# A nanobody on the charged face of an Ig-like domain

The surface this nanobody covers is a patch of strands and loops, rich in lysine and arginine, with a short helical stretch alongside. It belongs to a bacterial Ig-like domain-containing protein from an Elusimicrobiota bacterium. Every structure and binding effect described here, however plausible, is computed rather than measured.

Target sequence: MVKKQTKTVVRKTKYEITIDHPKNGEVITHKAHYAVRIGTPNQGVVELSINGSEFYKCRHSVGFWWYDWHNIPQGEHILVARLVDPQKNRTLRKSEPVKCIVK

Starting nanobody: QVQLQESGGGLEQPGGSLRLSCATSGVFSNFDEIGWYRQAPGKQRELVATFTSSGKPFYADFVEGRFTISRDNAKNTVYLQMNGLRPEDTAVYYCHADMLSADDGFFDDYWGQGTQVTVSS

Here is the predicted structure of the unmutated complex.
Amino acid sequence: MVKKQTKTVVRKTKYEITIDHPKNGEVITHKAHYAVRIGTPNQGVVELSINGSEFYKCRHSVGFWWYDWHNIPQGEHILVARLVDPQKNRTLRKSEPVKCIVK
Amino acid sequence: QVQLQESGGGLEQPGGSLRLSCATSGVFSNFDEIGWYRQAPGKQRELVATFTSSGKPFYADFVEGRFTISRDNAKNTVYLQMNGLRPEDTAVYYCHADMLSADDGFFDDYWGQGTQVTVSS
Repeated sequence: MVKKQTKTVVRKTKYEITIDHPKNGEVITHKAHYAVRIGTPNQGVVELSINGSEFYKCRHSVGFWWYDWHNIPQGEHILVARLVDPQKNRTLRKSEPVKCIVK
Repeated sequence: QVQLQESGGGLEQPGGSLRLSCATSGVFSNFDEIGWYRQAPGKQRELVATFTSSGKPFYADFVEGRFTISRDNAKNTVYLQMNGLRPEDTAVYYCHADMLSADDGFFDDYWGQGTQVTVSS
């Protein structure tokens, strides 16, 4: 059920954030480097967590947010991005998780 | 404010088993994510197993079928059954929950204090 709490109203969120690359289920064959691309129409700071790590700041360029992922271990990985309000340093939205496979 | 309390850690031999418990003060349907992370000295924190917003369990690749996450909705408790323990599983294991705050619309992360798991070499 998507509804929560006693008033039974699904909270509408105006914030969106999506990991554009890799796609969920993508196979990555280049282990030296992958440019993770994250999109959001909203203002904020984008951060990325890989395999449950602490969140690290992404760089903003050309209308997207990027994380340069180096020396990537073989196997399955889960990526989660978050949009942070930089003044309060609190999370506005987390992306859906993306799983990828590195061969 | 959600409170998470871990228990069940301890010292084991390689190949042994432990069952971790995380008692929560919140109702599970209010969590976007609830599960287990670990951190060994000098290493980054890493996901072990979690129930995602879809309600399906997710396991880190290194688990390789040795650990099972489960939950008891009546007790608001999540468990990690760890079998086939290895010395590299030695870490502090943390319960984590991610929950939307109804009061101000931010997502907040909640962490337990951690429980030590030590597997002798």

Numbering is sequential along each chain, with no antibody scheme. Initially, the binder's CDR3 loop lies along target residues R90 to K94, its CDR2 rests on target I78 and K99, and its framework meets the target loop around G52. Each mutant is compared with the template, the best design so far, and substituted positions always belong to the binder.

## CDR3 and the neighbouring loops

Problem: What happens in CDR3 with L to G at position 100, A to T at 102 and F to H at 107?

Solution: The trio is predicted to be strongly deleterious. In the template, L100 rests against target R11, A102 has no steady partner, and F107 lies along target T91 to R93. The mutant cannot be placed reliably, but losing two greasy side chains may be the cost.

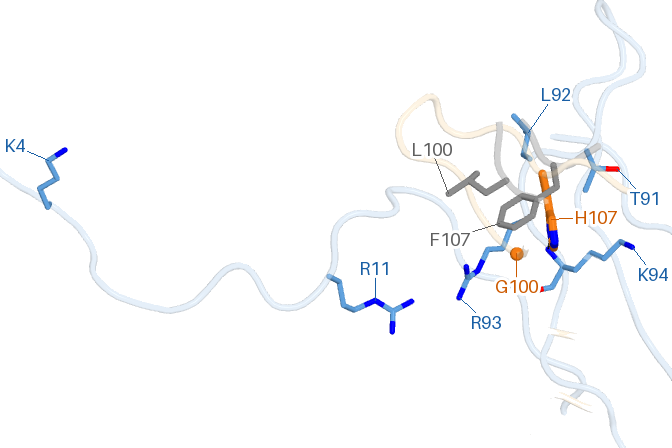
F to H at position 107 and L to G at 100 near target R11 and T91 to K94, with old side chains gray, new ones orange and target residues blue. These views use one predicted model apiece and draw its polar contacts as dashes; the text counts only contacts that most of the models share.

Problem: How about L to R at position 100 with D to S at 104?

Solution: A strongly deleterious effect is predicted, again with no dependable binding mode. The pair puts positive charge where leucine met target R11 and removes D104's salt bridge to target R90, both plausible liabilities on a basic surface.

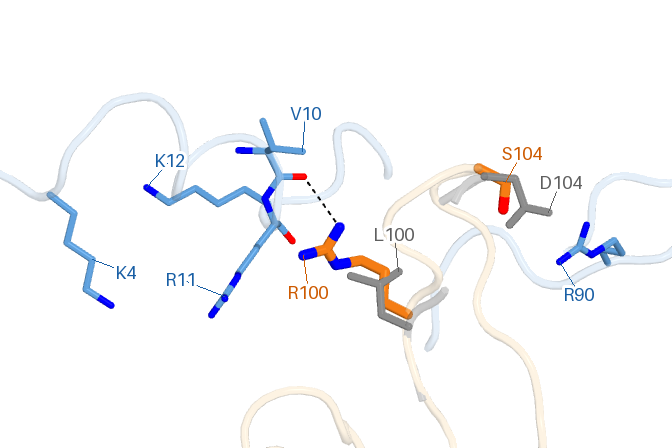
L to R at position 100 and D to S at 104, with target R11, K12 and R90.

Problem: What follows from F to L at position 28, in CDR1, and F to Y at 106, in CDR3?

Solution: This mutant is predicted to be beneficial and becomes the template. Y106 keeps the ring's contacts with target K88, R90 and L92, while its hydroxyl adds a hydrogen bond to target D85. Position 28 has no steady contact either way, so the tyrosine is the likelier, though untested, cause.

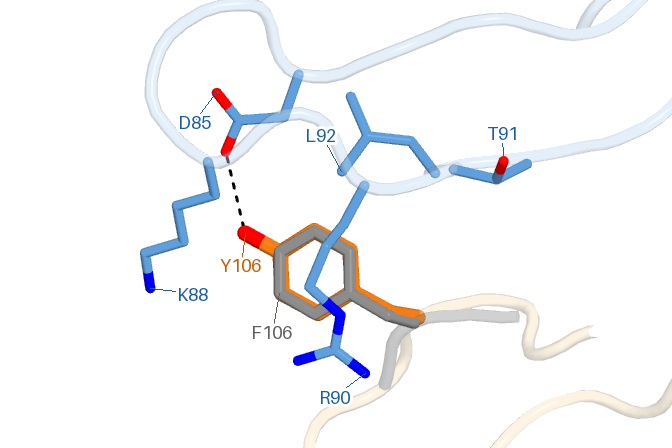
F to Y at position 106, with target D85, K88, R90 and L92.

Problem: What does T to L at position 52 do in CDR2?

Solution: It is predicted to be neutral, so the template stays. Threonine sits against target P97 and leucine only grazes it, suggesting this contact matters little.

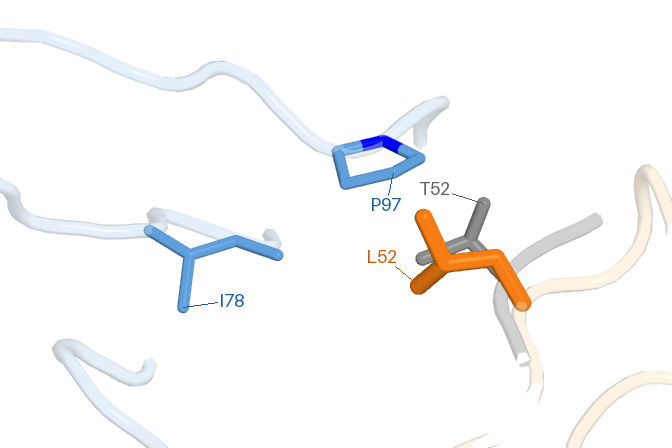
T to L at position 52, beside target I78 and P97.

## CDR3 along the target strand

Problem: What comes of L to Y at position 100 and D to L at 104?

Solution: The prediction is strongly deleterious, and the mutant's placement is uncertain. A bulkier ring replaces the leucine on target R11, and an uncharged side chain cannot form a salt bridge with target R90. Either could contribute.

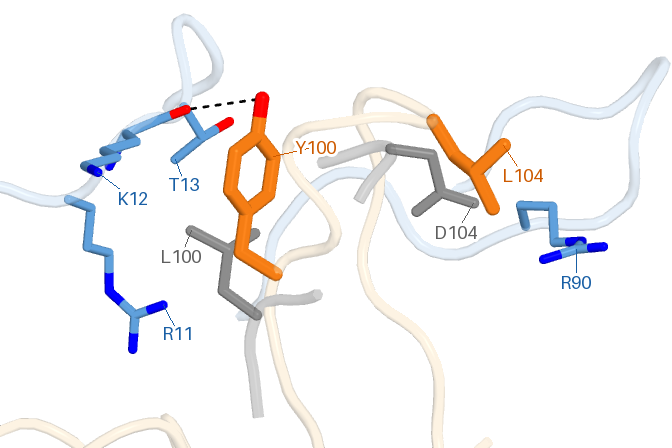
L to Y at position 100 and D to L at 104, with target R11 and R90.

Problem: And D to E at position 104 alone?

Solution: The predicted effect is neutral, and aspartate stays. Glutamate makes the same salt bridge with target R90, apparently accommodating its extra carbon.

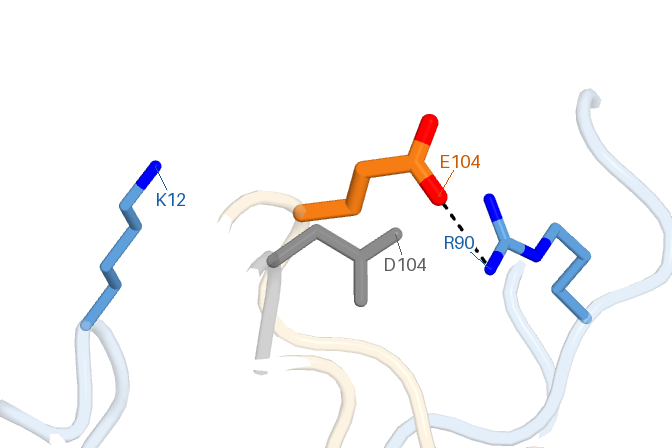
D to E at position 104, near target K12 and R90.

Problem: How do L to M at position 100 and Y to V at 106 fare?

Solution: Together they are predicted to be strongly deleterious, leaving no trustworthy model of the complex. Valine lacks the ring that covered target L92 and the hydroxyl that reached target D85. Methionine's share, where leucine met target R11, is unknown.

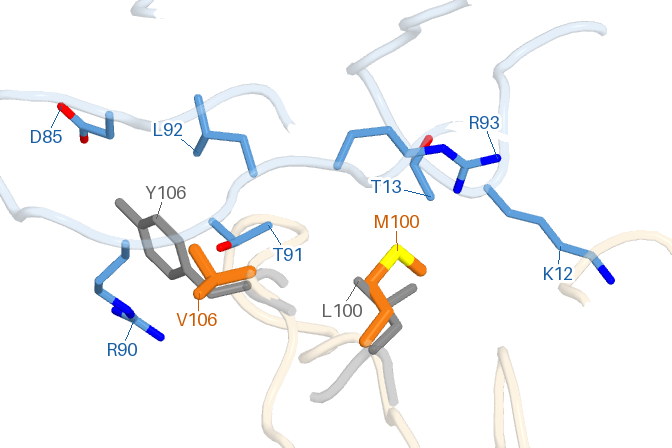
Y to V at position 106 and L to M at 100, with target K12, D85, R90 and L92.

Problem: What about A to G at position 102?

Solution: This substitution is predicted to be deleterious. Neither residue holds a steady target contact, so contacts offer no explanation. Glycine may loosen the loop.

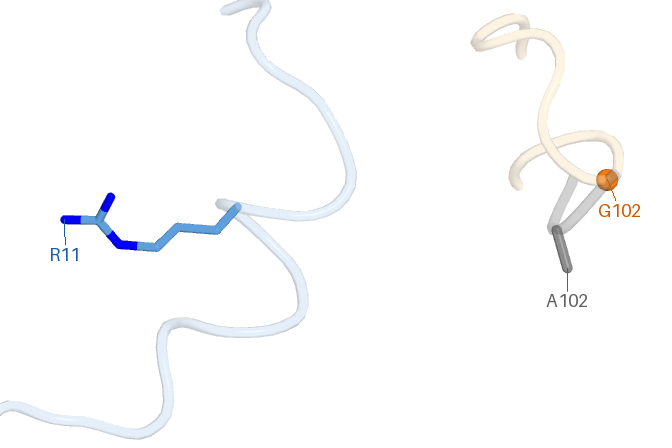
A to G at position 102, near target R11.

Problem: What is the effect of F to I at position 107?

Solution: Isoleucine is predicted to be beneficial and joins the template. Both residues touch target T91 and form a backbone hydrogen bond with it. With contacts unchanged, one possibility is that a branched aliphatic side chain fits better against this strand.

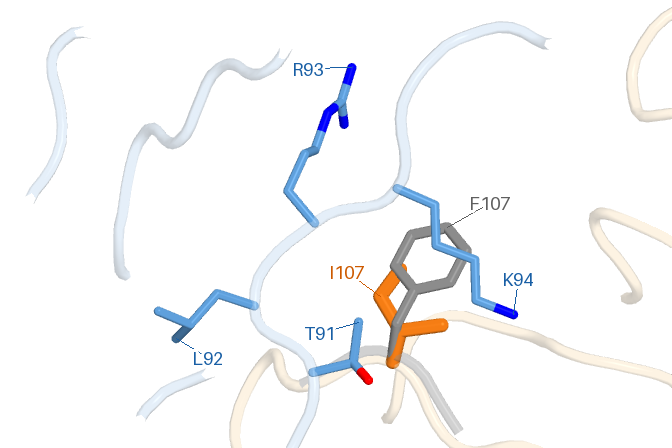
F to I at position 107, along target T91 to K94.

## Contacts across the three CDRs

Problem: What happens with E to M at position 33, S to K at 54 and G to N at 105, one in each CDR?

Solution: The combination is predicted to be deleterious. These positions, previously making little or no contact, all gain partners: M33 meets target P97, K54 meets target E96, and N105 hydrogen-bonds to target K14 and the backbone of R93. But the binder shifts, and framework residues Y37, Q44 and R45 lose contacts with target G52, Y56 and S53 respectively. That loss may outweigh the gains.

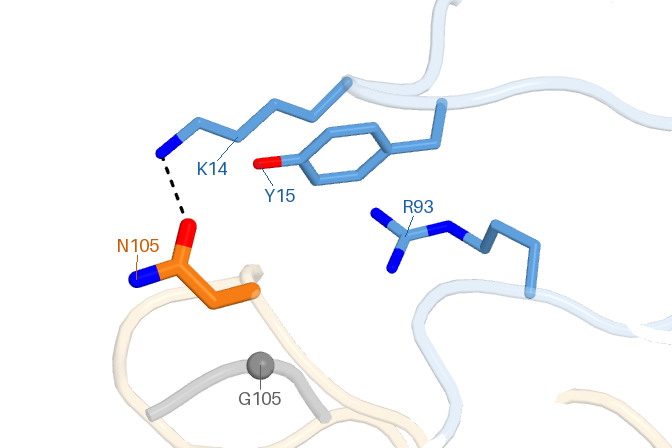
G to N at position 105, with target K14, Y15 and R93.

Problem: What of L to F at position 100, D to R at 104 and I to M at 107?

Solution: These are predicted to be strongly deleterious. R104 faces target R90 with like charge, probably trading attraction for repulsion. F100 lies on target T13 instead of R11, and binder R45 loses its backbone partners. M107 keeps its bond to target T91 and also touches R93.

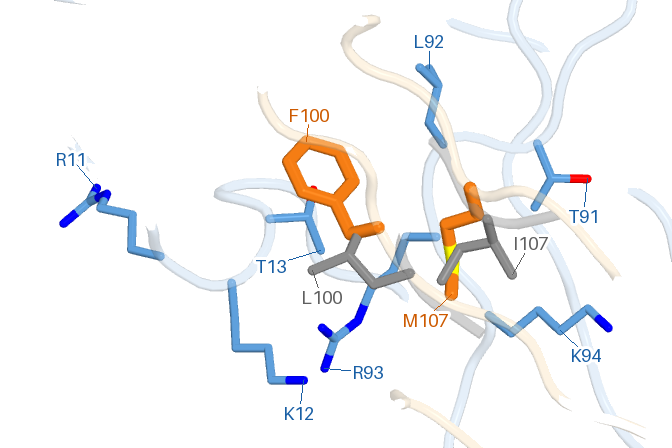
I to M at position 107 and L to F at 100, with target R11, T13, T91 and R93.

Problem: How does the binder take L to Y at position 100, Y to S at 106 and D to E at 109?

Solution: The predicted outcome is strongly deleterious. Y100 still meets target R11, and E109 still pairs with target K94. S106 hydrogen-bonds to target R90 but gives up D85 and K88, and the binder moves. The missing ring is one suspect.

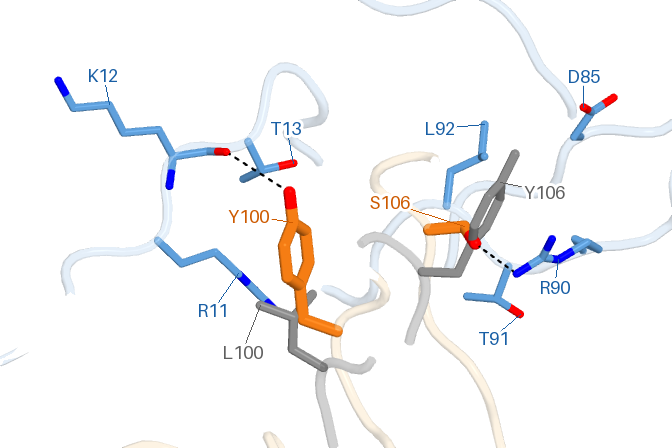
Y to S at position 106 and L to Y at 100, with target R11, D85, R90 and L92.

Problem: What about F to W at position 58, in CDR2, with D to E at 109?

Solution: The pair is predicted to be deleterious. Tryptophan covers target I78 and K99 as phenylalanine did, while E109 only brushes target K94. The lost salt bridge may be responsible, though the larger ring could also contribute.

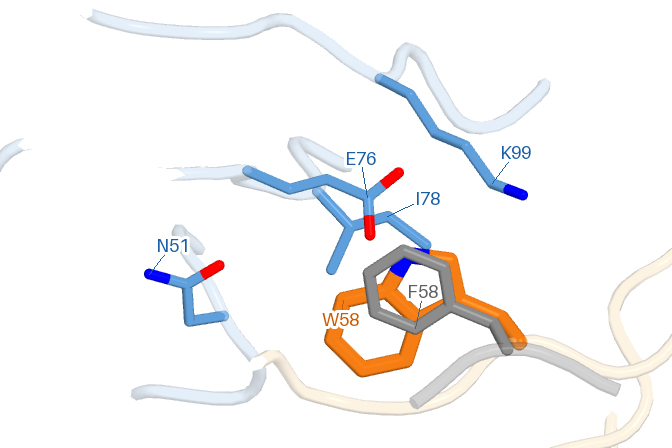
F to W at position 58, beside target I78 and K99.

Problem: What results from D to K at position 103, Y to H at 106 and D to Y at 108?

Solution: A strongly deleterious change is predicted. H106 retains only target R90, losing D85, K88 and L92, and Y108 replaces a salt bridge to R90 with a hydrogen bond. Position 103 has no steady partner either way, but lysine adds positive charge near a basic surface.

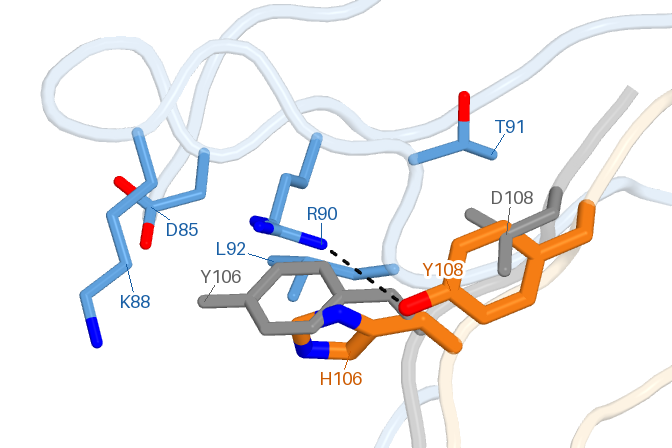
Y to H at position 106 and D to Y at 108, with target D85, R90 and L92.

Problem: And Y to M at position 106 with I to E at 107?

Solution: This too is predicted to be strongly deleterious. E107 keeps the backbone bond to target T91 and gains a salt bridge with target R93, while M106 loses target D85 and K88. The new charge pair apparently cannot offset losing the tyrosine, the isoleucine or both.

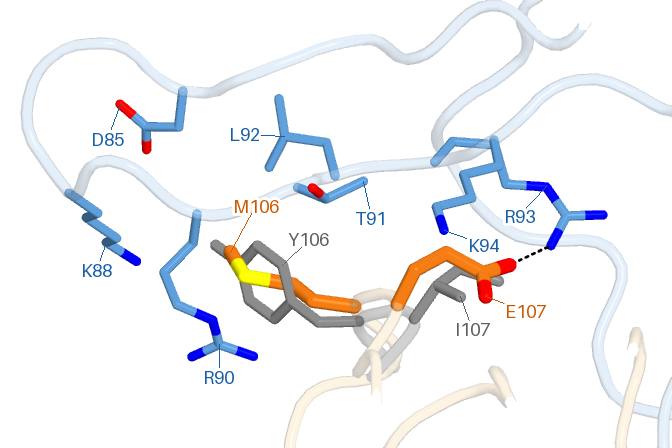
Y to M at position 106 and I to E at 107, with target D85, T91 and R93.

## CDR2 and the body of CDR3

Problem: What does S to K at position 54 do alone?

Solution: It is predicted to be neutral and is not kept. Serine has no steady partner, and lysine scarcely reaches target E96. The earlier setback involving this lysine therefore probably required its companions.

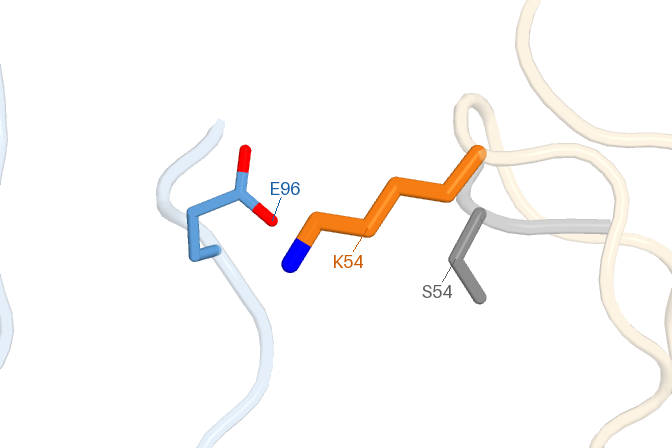
S to K at position 54, near target E96.

Problem: What follows from F to S at position 58, D to P at 98 and A to L at 102?

Solution: The set is predicted to be strongly deleterious, with no convincing placement. It removes the ring on target I78 and K99 and the acid paired with target K94. Proline may also distort CDR3, while leucine adds bulk where alanine had no steady contact.

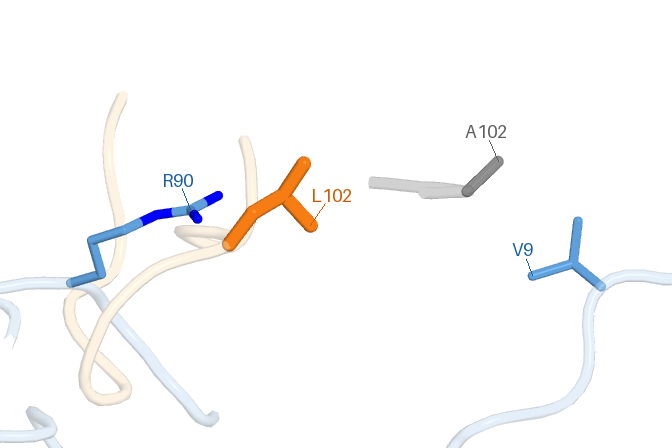
A to L at position 102, overlaid on the template's pose, with target V9 and R90.

Problem: What comes of D to G at position 104, G to N at 105 and I to L at 107?

Solution: The trio is predicted to be beneficial and becomes the template. G104 trades the salt bridge with target R90 for a backbone hydrogen bond to target R93. N105 again bonds to target K14 and R93, now with the framework contacts intact. L107 keeps its backbone bond to target T91 and leans on R93 and K94, though binder Y106 loses target K88. Glycine may help the loop settle, but no substitution can be credited alone.

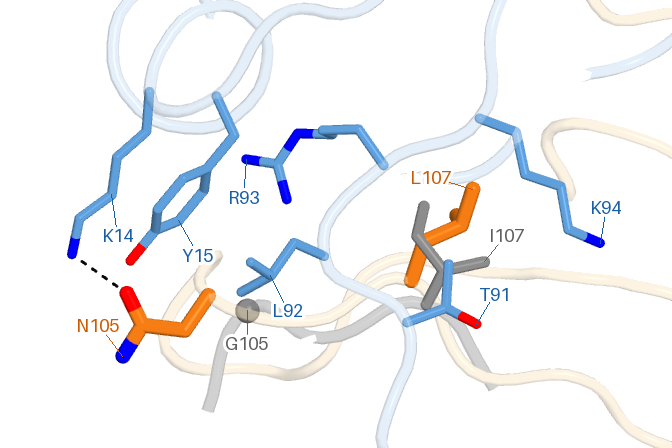
I to L at position 107 and G to N at 105, with target K14, T91, R93 and K94.

## The whole interface

That last mutant is the best overall, with a confidently modelled interface and a large predicted improvement over the start. It carries L28, G104, N105, Y106 and L107.

Final nanobody: QVQLQESGGGLEQPGGSLRLSCATSGVLSNFDEIGWYRQAPGKQRELVATFTSSGKPFYADFVEGRFTISRDNAKNTVYLQMNGLRPEDTAVYYCHADMLSADGNYLDDYWGQGTQVTVSS

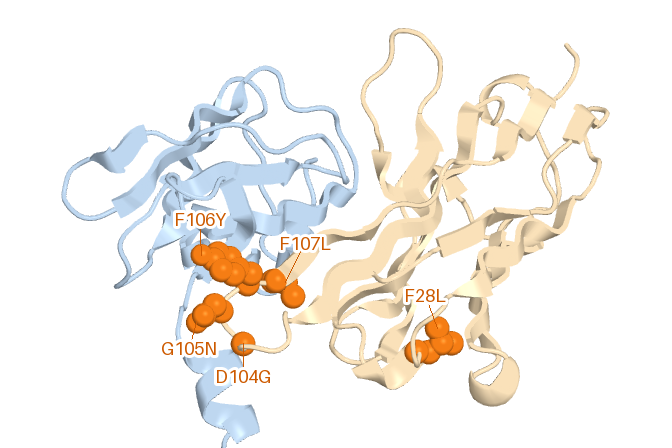
The final complex, with the target pale blue, the binder pale orange and side chains differing from the start as orange spheres.

The predictions favor a CDR3 fitted closely to target R90 to K94. That means tyrosine at binder position 106, reaching target D85, and a branched aliphatic residue at 107, bonded through its backbone to target T91. G104 and N105 are favored in combination with L107.

They also favor keeping binder D98 and D109 opposite target K94, D108 opposite target R90, and F58 on target I78 and K99, along with the framework contacts around target G52. Binder L100 looks worth keeping beside target R11: every mutant replacing it fares far worse, although none changes it alone.

The models argue against glycine at binder position 102 and, less directly, against replacing Y106, adding positive charge to CDR3, or gaining loop contacts at the framework's expense.